User: What is the target?

Model: It is a domain of dihydrolipoyllysine-residue acetyltransferase, a component of the pyruvate dehydrogenase complex in bony vertebrates. The site combines short strands and loops, offering hydrophobic patches beside acidic side chains.

User: The binder is a 64-residue minibinder.

The target sequence is GGSHHHHHHGMARLENLYFQGSSYPPHMQVLLPALSPTMTMGTVQRWEKKVGEKLSEGDLLAEIETDKATIGFEVQEEGYLAKILVPEGTRDVPLGTPLCIIVEKEADISAFADYRPTEVTDLKPQVP

The starting binder is SGFTFQQLYQYFLQQFYQQLAASGADGSDRQSVQRQYDQFQRRFRRFRQLLRRLRRQRAARRRQ

Modelled complex:
């Protein structure tokens, strides 16, 4: 029989969201880089910007505590802060974790209100 | 296709710390770490300013 009779729960809605959900407006994920030597994780102590706020190059975006220093993490691309993915106060955030979403156009901010990142990769990926 | 400033920042910061470790120049105390980051940040800000000018020039040429 039809291979996909499991479409209850808004199959059309799911189909719209999912094949379109991978097609967000142009945006950038800001990932946590190694802000100090030998850093493997950090704490997002404070966000200095709020969702919706315009970002200019060099603005202070967030304060990141590492085991070596507290680093003022600056905006590198102008745009608008569309989503905070790691709330302030979150400890032990691994390198490469997406911290926030930045968009070029103010009108695109709302497209990220329901943004659901792919389930966060296990902090310790399984080594086969 | 070009990289974003955020991508360049992450790449060059990683390279910066790898080079410090390879040369034995990576300090481990807070003051040294802050100086190292400040050095990188100053260099990256200058690089970013240059690329921003080139991007504006490129955008203006596209409108011609």
């Amino acid at each position: 029989g039809g291979s996909h009779h499991h479409h209850h729960h808004g199959m059309a809605r799911l189909e719209n969201l999912y094949f379109q959900g991978s097609s967000y407006p142009p945006h950038m994920q800001v990932l946590l880089p190694a802000l100090s030597p030998t850093m493997t994780m950090g704490t997002v102590q404070r966000w200095e910007k709020k969702v919706g706020e315009k970002l200019s190059e060099g603005d202070l975006l967030a304060e990141i505590e590492t085991d070596k220093a507290t680093i003022g993490f600056e905006v590198q691309e102008e745009g608008y802060l569309a989503k905070i993915l790691v709330p302030e106060g979150t400890r032990d955030v691994p390198l490469g974790t997406p911290l926030c979403i930045i968009v070029e156009k103010e009108a695109d901010i709302s497209a990220f209100a329901d943004y659901r990142p792919t389930e966060v990769t296990d902090l310790k990926p399984q080594v086969p | 296709s070009g990289f974003t400033f955020q991508q360049l920042y992450q790449y060059f910061l990683q390279q910066f710390y790898q080079q410090l470790a390879a040369s034995g120049a990576d300090g481990s105390d807070r003051q040294s770490v802050q100086r190292q980051y400040d050095q990188f940040q100053r260099r990256f800000r200058r690089f970013r300013q240059l690329l921003r000018r080139l991007r504006r020039q490129r955008a203006a040429r596209r409108r011609q």

How do they meet?

Model: The binder's first helix lies against target Met28, Pro33, Leu35 to Pro37, Phe73, Gln76 and Glu77. Its second runs from target Lys68 and Ala69 past Ile71 to Glu74 and Glu57. All structures and binding outcomes here are computed from modelled interfaces, and none is measured. Each trial mutates the best binder so far, called the parent.

User: Is Arg30 to Leu, with Gln34 to Ser, Phe44 to Leu and Arg45 to Ile, an upgrade?

Model: No, a large predicted downgrade, with no reliable placement of the binder. In the parent, Arg30 and Arg45 form salt bridges with target Glu65 and Glu74, which hydrophobic replacements cannot make. With the mutations combined, no single one can be blamed.

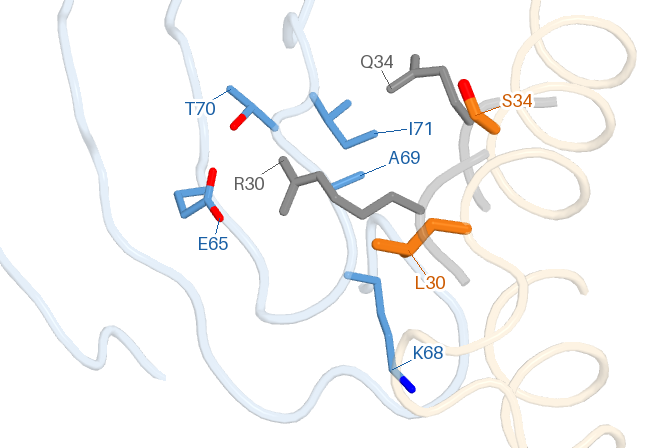
Arg30 to Leu and Gln34 to Ser, overlaid on the parent's pose near target Glu65 and Lys68 to Ile71, with old side chains gray, new ones orange and target residues blue. The close-ups each come from a single predicted structure, whose polar contacts are dashed; the text follows the consensus of the predictions, so the two can differ.

User: Does Arg48 to Gln, with Arg55 to Tyr, favour binding or disfavour it?

Model: It strongly disfavours predicted binding, and the pose becomes uncertain. Arg55 has no stable contact, whereas Arg48 pairs with target Glu57 and hydrogen-bonds to Gln76. Losing that charge and reach is the likelier cause.

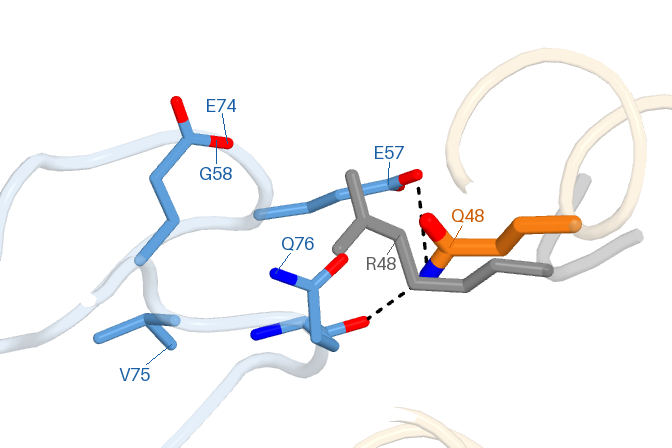
Arg48 to Gln near target Glu57 and Gln76.

User: Is binding diminished with Phe5 to Val, Phe44 to Arg, Arg52 to Met and Arg55 to Ser?

Model: Yes, greatly diminished in the prediction. The binder shifts, position 5 loses its hold on target Gln76 and Glu77, and the salt bridge from position 52 to target Glu57 disappears. Arg44 gains one with target Glu74, apparently too little compensation.

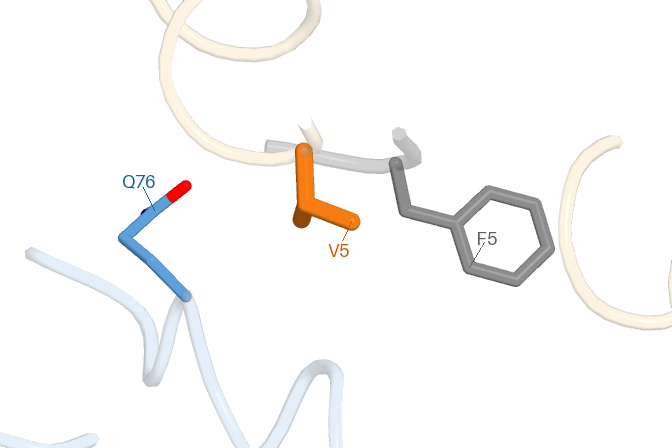
Phe5 to Val beside target Gln76, with the parent overlaid on the new pose.

User: Do Asp26 to Glu, Tyr37 to Ser, Gln41 to Arg and Phe44 to Tyr reduce affinity?

Model: Yes, they sharply reduce predicted affinity, leaving no trustworthy pose. The parent's Tyr37 rests on target Leu35 and Ile71, and a small, polar serine probably cannot cover them, though the other mutations may contribute.

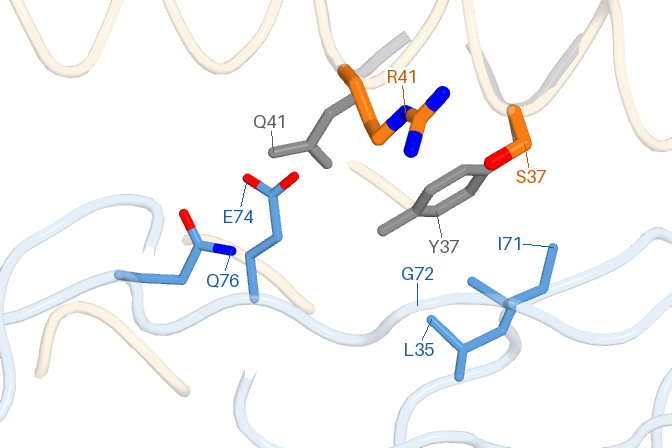
Gln41 to Arg and Tyr37 to Ser, overlaid on the parent's pose near target Leu35, Ile71 and Glu74.

User: Would you expect Ser28 to Thr, Val33 to Lys, Tyr37 to Met and Arg48 to His to help engagement?

Model: No, they should hinder it severely, and no convincing pose emerges. Val33 nestles against target Ser36, Lys68 and Ala69, where another lysine could be crowded or repelled. The Tyr37 ring and Arg48 salt bridge go too, so the cause is unresolved.

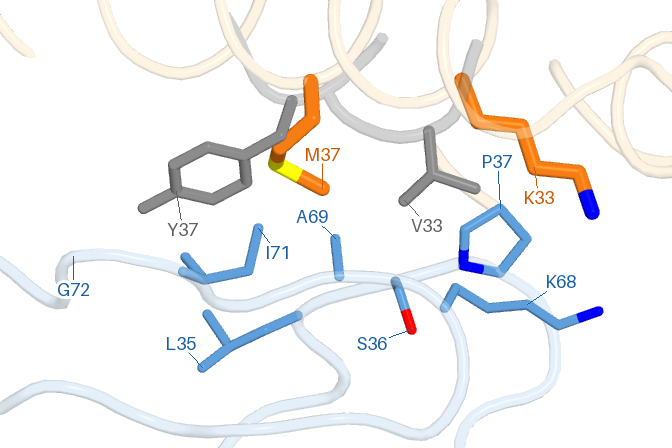
Tyr37 to Met and Val33 to Lys, overlaid on the parent's pose near target Leu35, Lys68 and Ile71.

User: Is Arg48 to Thr alone an upgrade?

Model: No, a predicted downgrade. Threonine keeps none of arginine's contacts with target Glu57 and Gln76. The binder shifts, and despite new polar contacts elsewhere, its Tyr17 loses much of its hold on the target's Leu35 to Pro37 loop. Arg48 seems to anchor the whole pose.

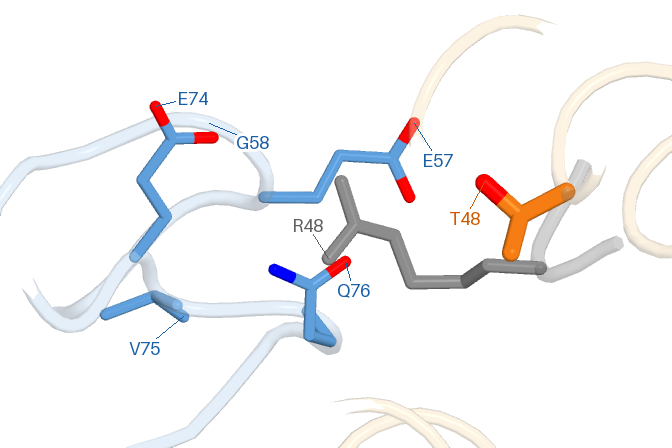
Arg48 to Thr near target Glu57 and Gln76.

User: Does Tyr9 to Phe favour binding or disfavour it?

Model: It favours predicted binding and becomes the parent. The ring keeps target Phe73 and Gln76 and adds Leu35, while binder Gln6 gains a hydrogen bond to the backbone of target Gln29. Dropping the hydroxyl probably suits this largely hydrophobic spot.

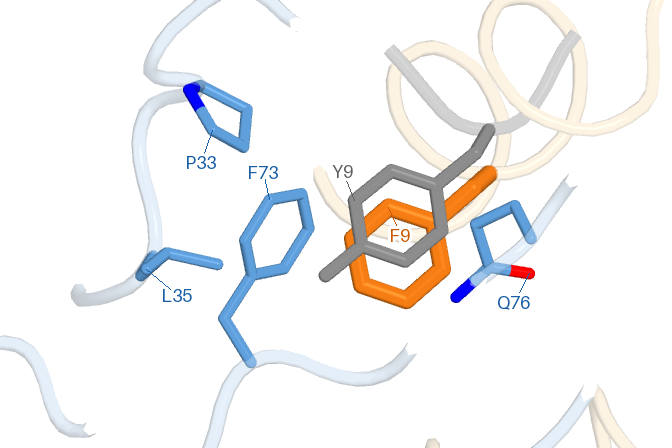
Tyr9 to Phe among target Pro33, Leu35, Phe73 and Gln76.

User: Is binding diminished with Tyr17 to Leu and Gln41 to Arg?

Model: Yes, modelled binding is diminished. Leucine still touches the target loop but cannot hydrogen-bond to the Leu35 backbone as tyrosine does. Arg41 makes a salt bridge with target Glu74, yet the pose moves and binder Phe9 and Tyr37 both leave target Leu35, which may outweigh it.

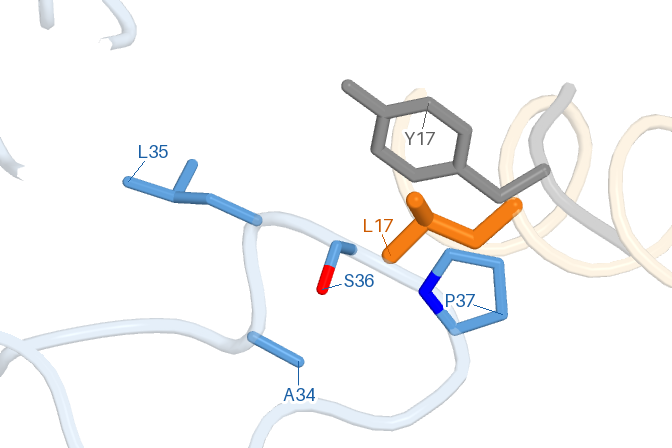
Tyr17 to Leu against target Ala34 to Pro37, with the parent overlaid on the new pose.

User: Do Thr4 to Ser, Phe5 to Met, Gln10 to Ala and Tyr17 to Trp reduce affinity?

Model: No, they raise predicted affinity, and all carry forward. Trp17 spans target Ala34 to Pro37 and hydrogen-bonds to the backbone of Ala34 instead of Leu35. Met5 preserves the contacts with target Gln76 and Glu77, while Ser4 and Ala10 only graze the target. Tryptophan's broad ring is a plausible contributor, but its effect is not isolated.

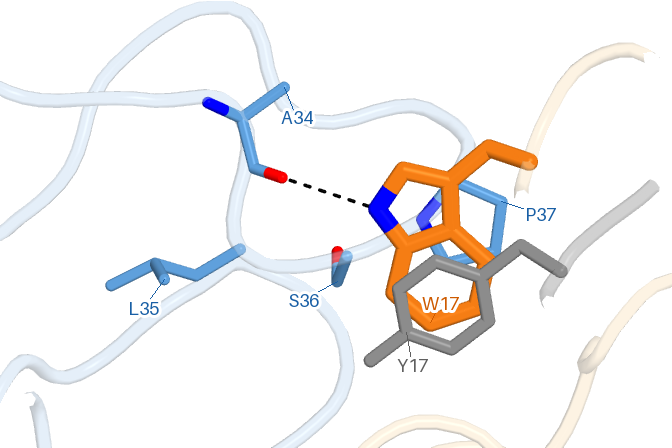
Tyr17 to Trp against target Ala34 to Pro37.

User: Would you expect Gly2 to Leu and Gln34 to Arg to help engagement?

Model: No, predicted engagement seems unaffected, so the parent stays. Position 2 makes no lasting contact either way. Arg34 adds a hydrogen bond to the backbone of target Thr70, with no evident benefit.

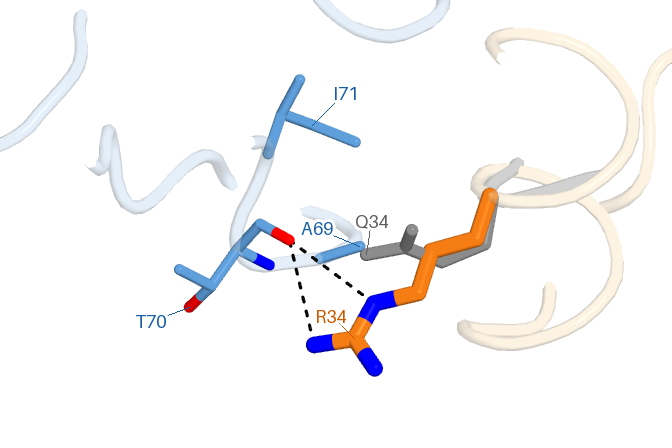
Gln34 to Arg beside target Ala69, Thr70 and Ile71.

User: Is Ala21 to Arg an upgrade?

Model: No, more of a sidegrade in the prediction, and it is not kept. Arginine reaches target Pro37, which alanine does not, but its charge finds no partner.

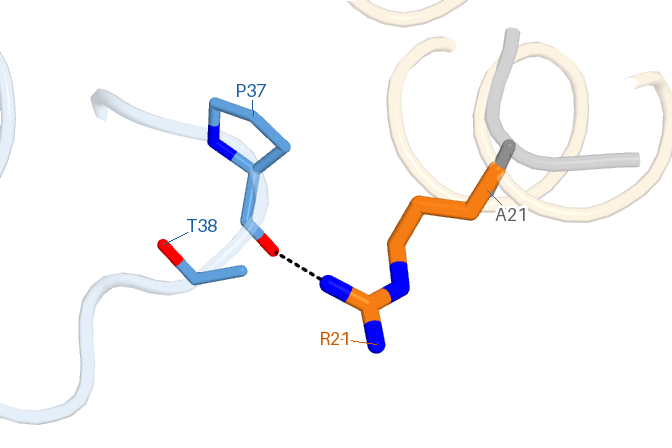
Ala21 to Arg near target Pro37 and Thr38.

User: Does Gln34 to Ser, with Arg52 to Met, favour binding or disfavour it?

Model: It disfavours modelled binding. Position 34 only brushes the target before and after, whereas Met52 gives up arginine's packing and salt bridge with target Glu57. That loss is the more likely explanation.

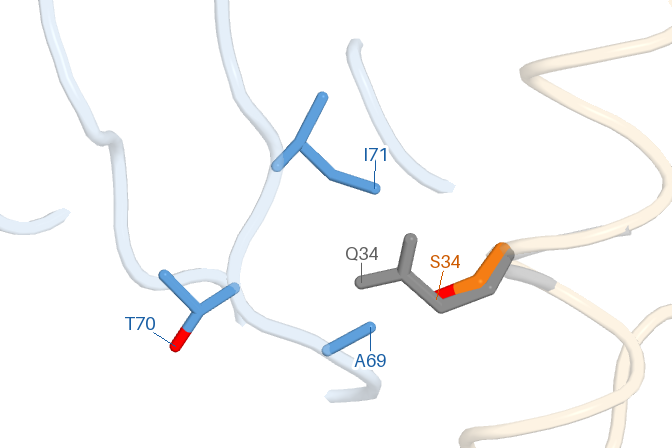
Gln34 to Ser beside target Ala69, Thr70 and Ile71.

User: Is binding diminished with Gln6 to Val and Phe9 to Val?

Model: Yes, predicted binding falls steeply. Position 6 loses target Met28 and Val30, and position 9 loses target Pro33, Phe73 and Gln76. The binder shifts, pulling its Met5 off target Gln76 and Glu77. Valines seem too short to fill this stretch.

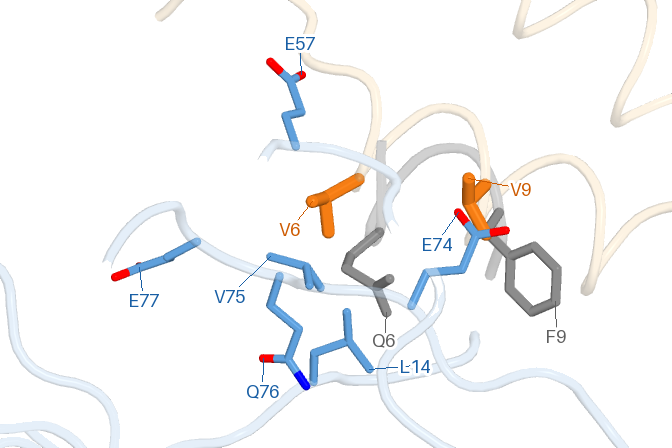
Gln6 to Val and Phe9 to Val near target Glu74 to Glu77, with the parent overlaid on the new pose.

User: Does Arg30 to Ser reduce affinity?

Model: No, it leaves predicted affinity about as is, and the parent stays. By now Arg30 merely rests on target Lys68 and Ala69, without its original salt bridge. Serine hardly touches them, so that packing appears dispensable.

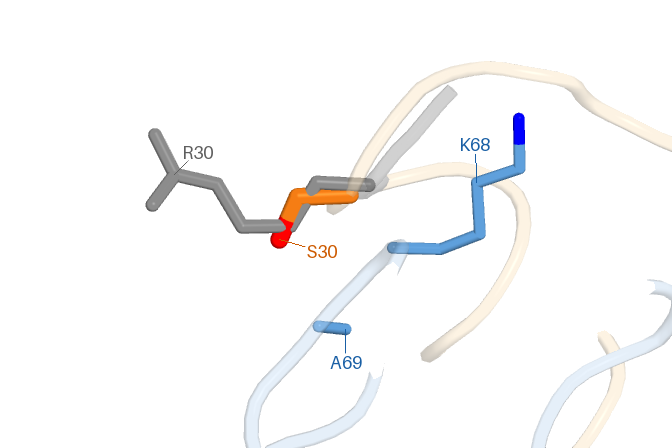
Arg30 to Ser beside target Lys68 and Ala69.

User: Would you expect Phe3 to Leu to help engagement?

Model: No, modelled engagement seems unaffected, and Phe3 stays. Neither side chain holds a consistent target contact from this loop.

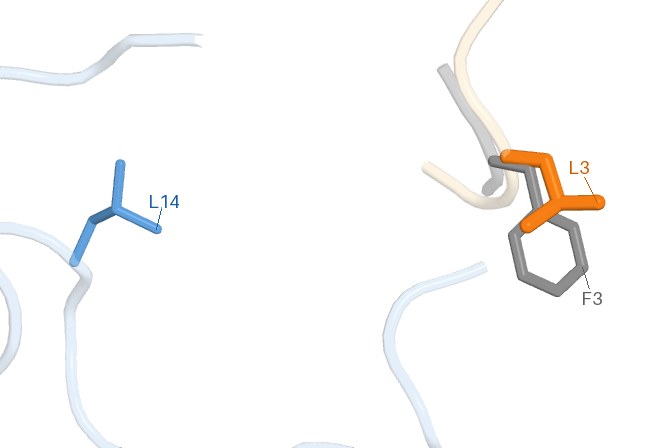
Phe3 to Leu, shown with target Leu14.

User: Is Leu13 to Val an upgrade?

Model: No, a large predicted downgrade. Leucine sits against target Leu35, which the shorter valine scarcely reaches. The pose shifts, and binder Trp17 loses its packing and hydrogen bond with target Ala34. Leucine's extra length probably keeps the helix seated.

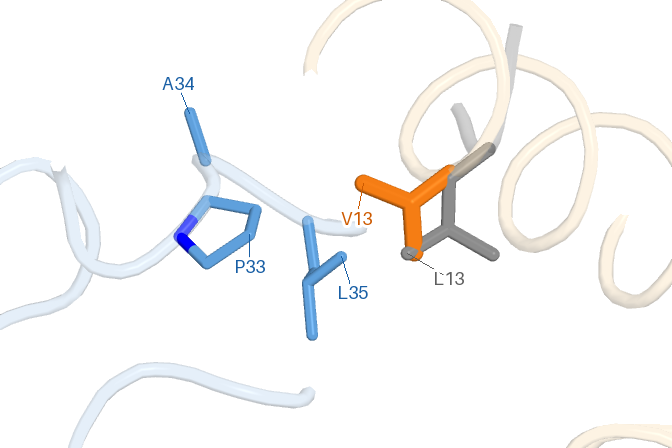
Leu13 to Val near target Pro33, Ala34 and Leu35.

User: Does Arg30 to Ala, with Arg46 to Pro, favour binding or disfavour it?

Model: It favours predicted binding, and both mutations enter the parent. Ala30 keeps target Ala69 and leaves Lys68. Binder Phe9 regains target Leu35 and Tyr37 hydrogen-bonds to the backbone of target Gly72, though Phe44 loses target Gln76. Position 46 has no steady contact either way, and proline usually disrupts helices, so the source of the gain is unclear.

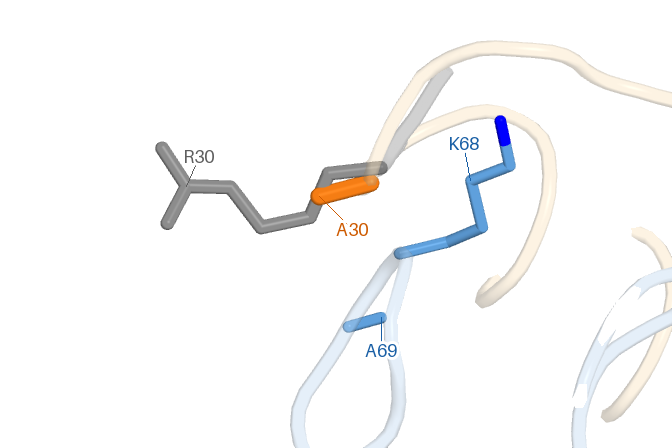
Arg30 to Ala beside target Lys68 and Ala69.

User: Is binding diminished in the Gln41 to Leu variant?

Model: No, it is essentially undiminished in the prediction, though the parent stays. Packing on target Glu74 replaces a hydrogen bond to it, suggesting that bond is optional.

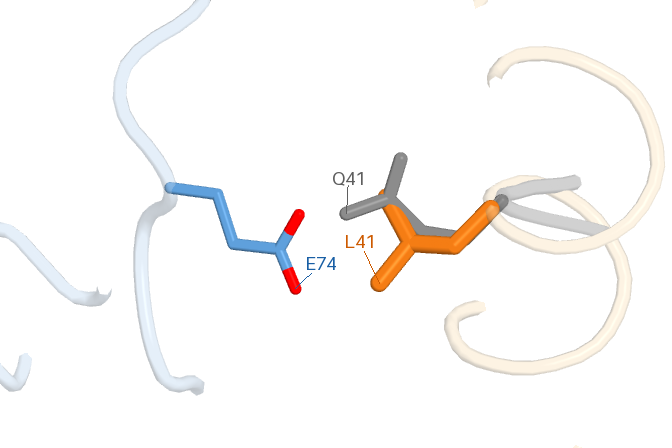
Gln41 to Leu beside target Glu74.

User: Do Ala10 to Ser, Trp17 to Tyr, Val33 to Ala and Gln34 to Glu reduce affinity?

Model: Yes, they greatly reduce predicted affinity. Tyr17 still covers the target loop and hydrogen-bonds to its backbone, but Ala33 loses target Ser36, Pro37 and Ala69. Binder Phe9 also leaves target Pro33 and Leu35. Thinner packing may be responsible, though no mutation is isolated.

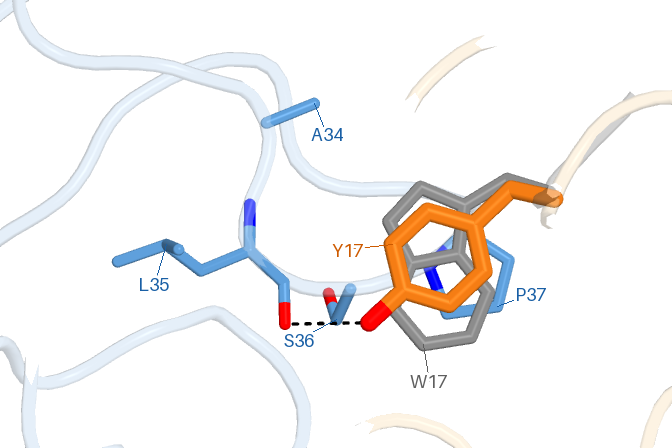
Trp17 to Tyr against target Ala34 to Pro37.

User: Which design is best overall?

Model: The one carrying Thr4 to Ser, Phe5 to Met, Tyr9 to Phe, Gln10 to Ala, Tyr17 to Trp, Arg30 to Ala and Arg46 to Pro. It is predicted to bind far better than the start, with a confidently modelled interface.

Its sequence is SGFSMQQLFAYFLQQFWQQLAASGADGSDAQSVQRQYDQFQRRFRPFRQLLRRLRRQRAARRRQ

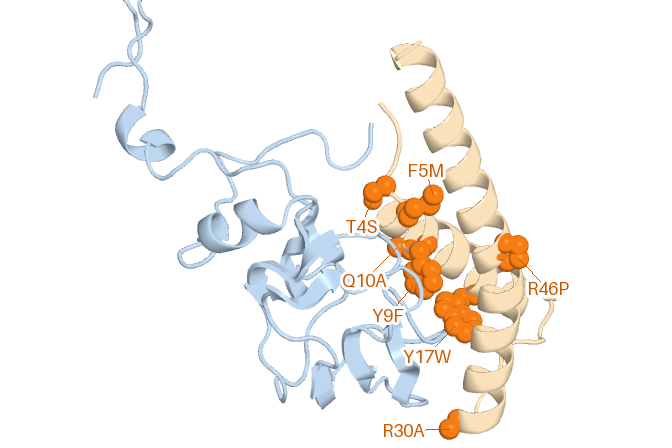
The whole final complex, with the target pale blue, the binder pale orange and side chains that differ from the start as orange spheres.

User: What does this target want from a binder?

Model: The predictions favour hydrophobic packing around target Leu35, from binder Phe9, Leu13, Trp17 and Tyr37, with Val33 beside target Pro37 and Ala69. Position 9 does better without a hydroxyl, and position 17 seems to suit a large ring that can hydrogen-bond to the target backbone. Binder Met5 and Gln6 extend the interface across target Met28, Val30, Gln76 and Glu77.

They also favour long, positive side chains facing the acidic patch: binder Arg48 and Arg52 at target Glu57, supported in the final model by Arg45 at Glu74 and by Arg52 and Arg56 at Glu78. Position 30 can be small, and positions 3, 21 and 41 tolerate some change.

The predictions argue most clearly against shortening Leu13 or replacing Arg48. Combined mutations also caution against shrinking positions 6, 9, 33 and 37, or removing the charge at 52.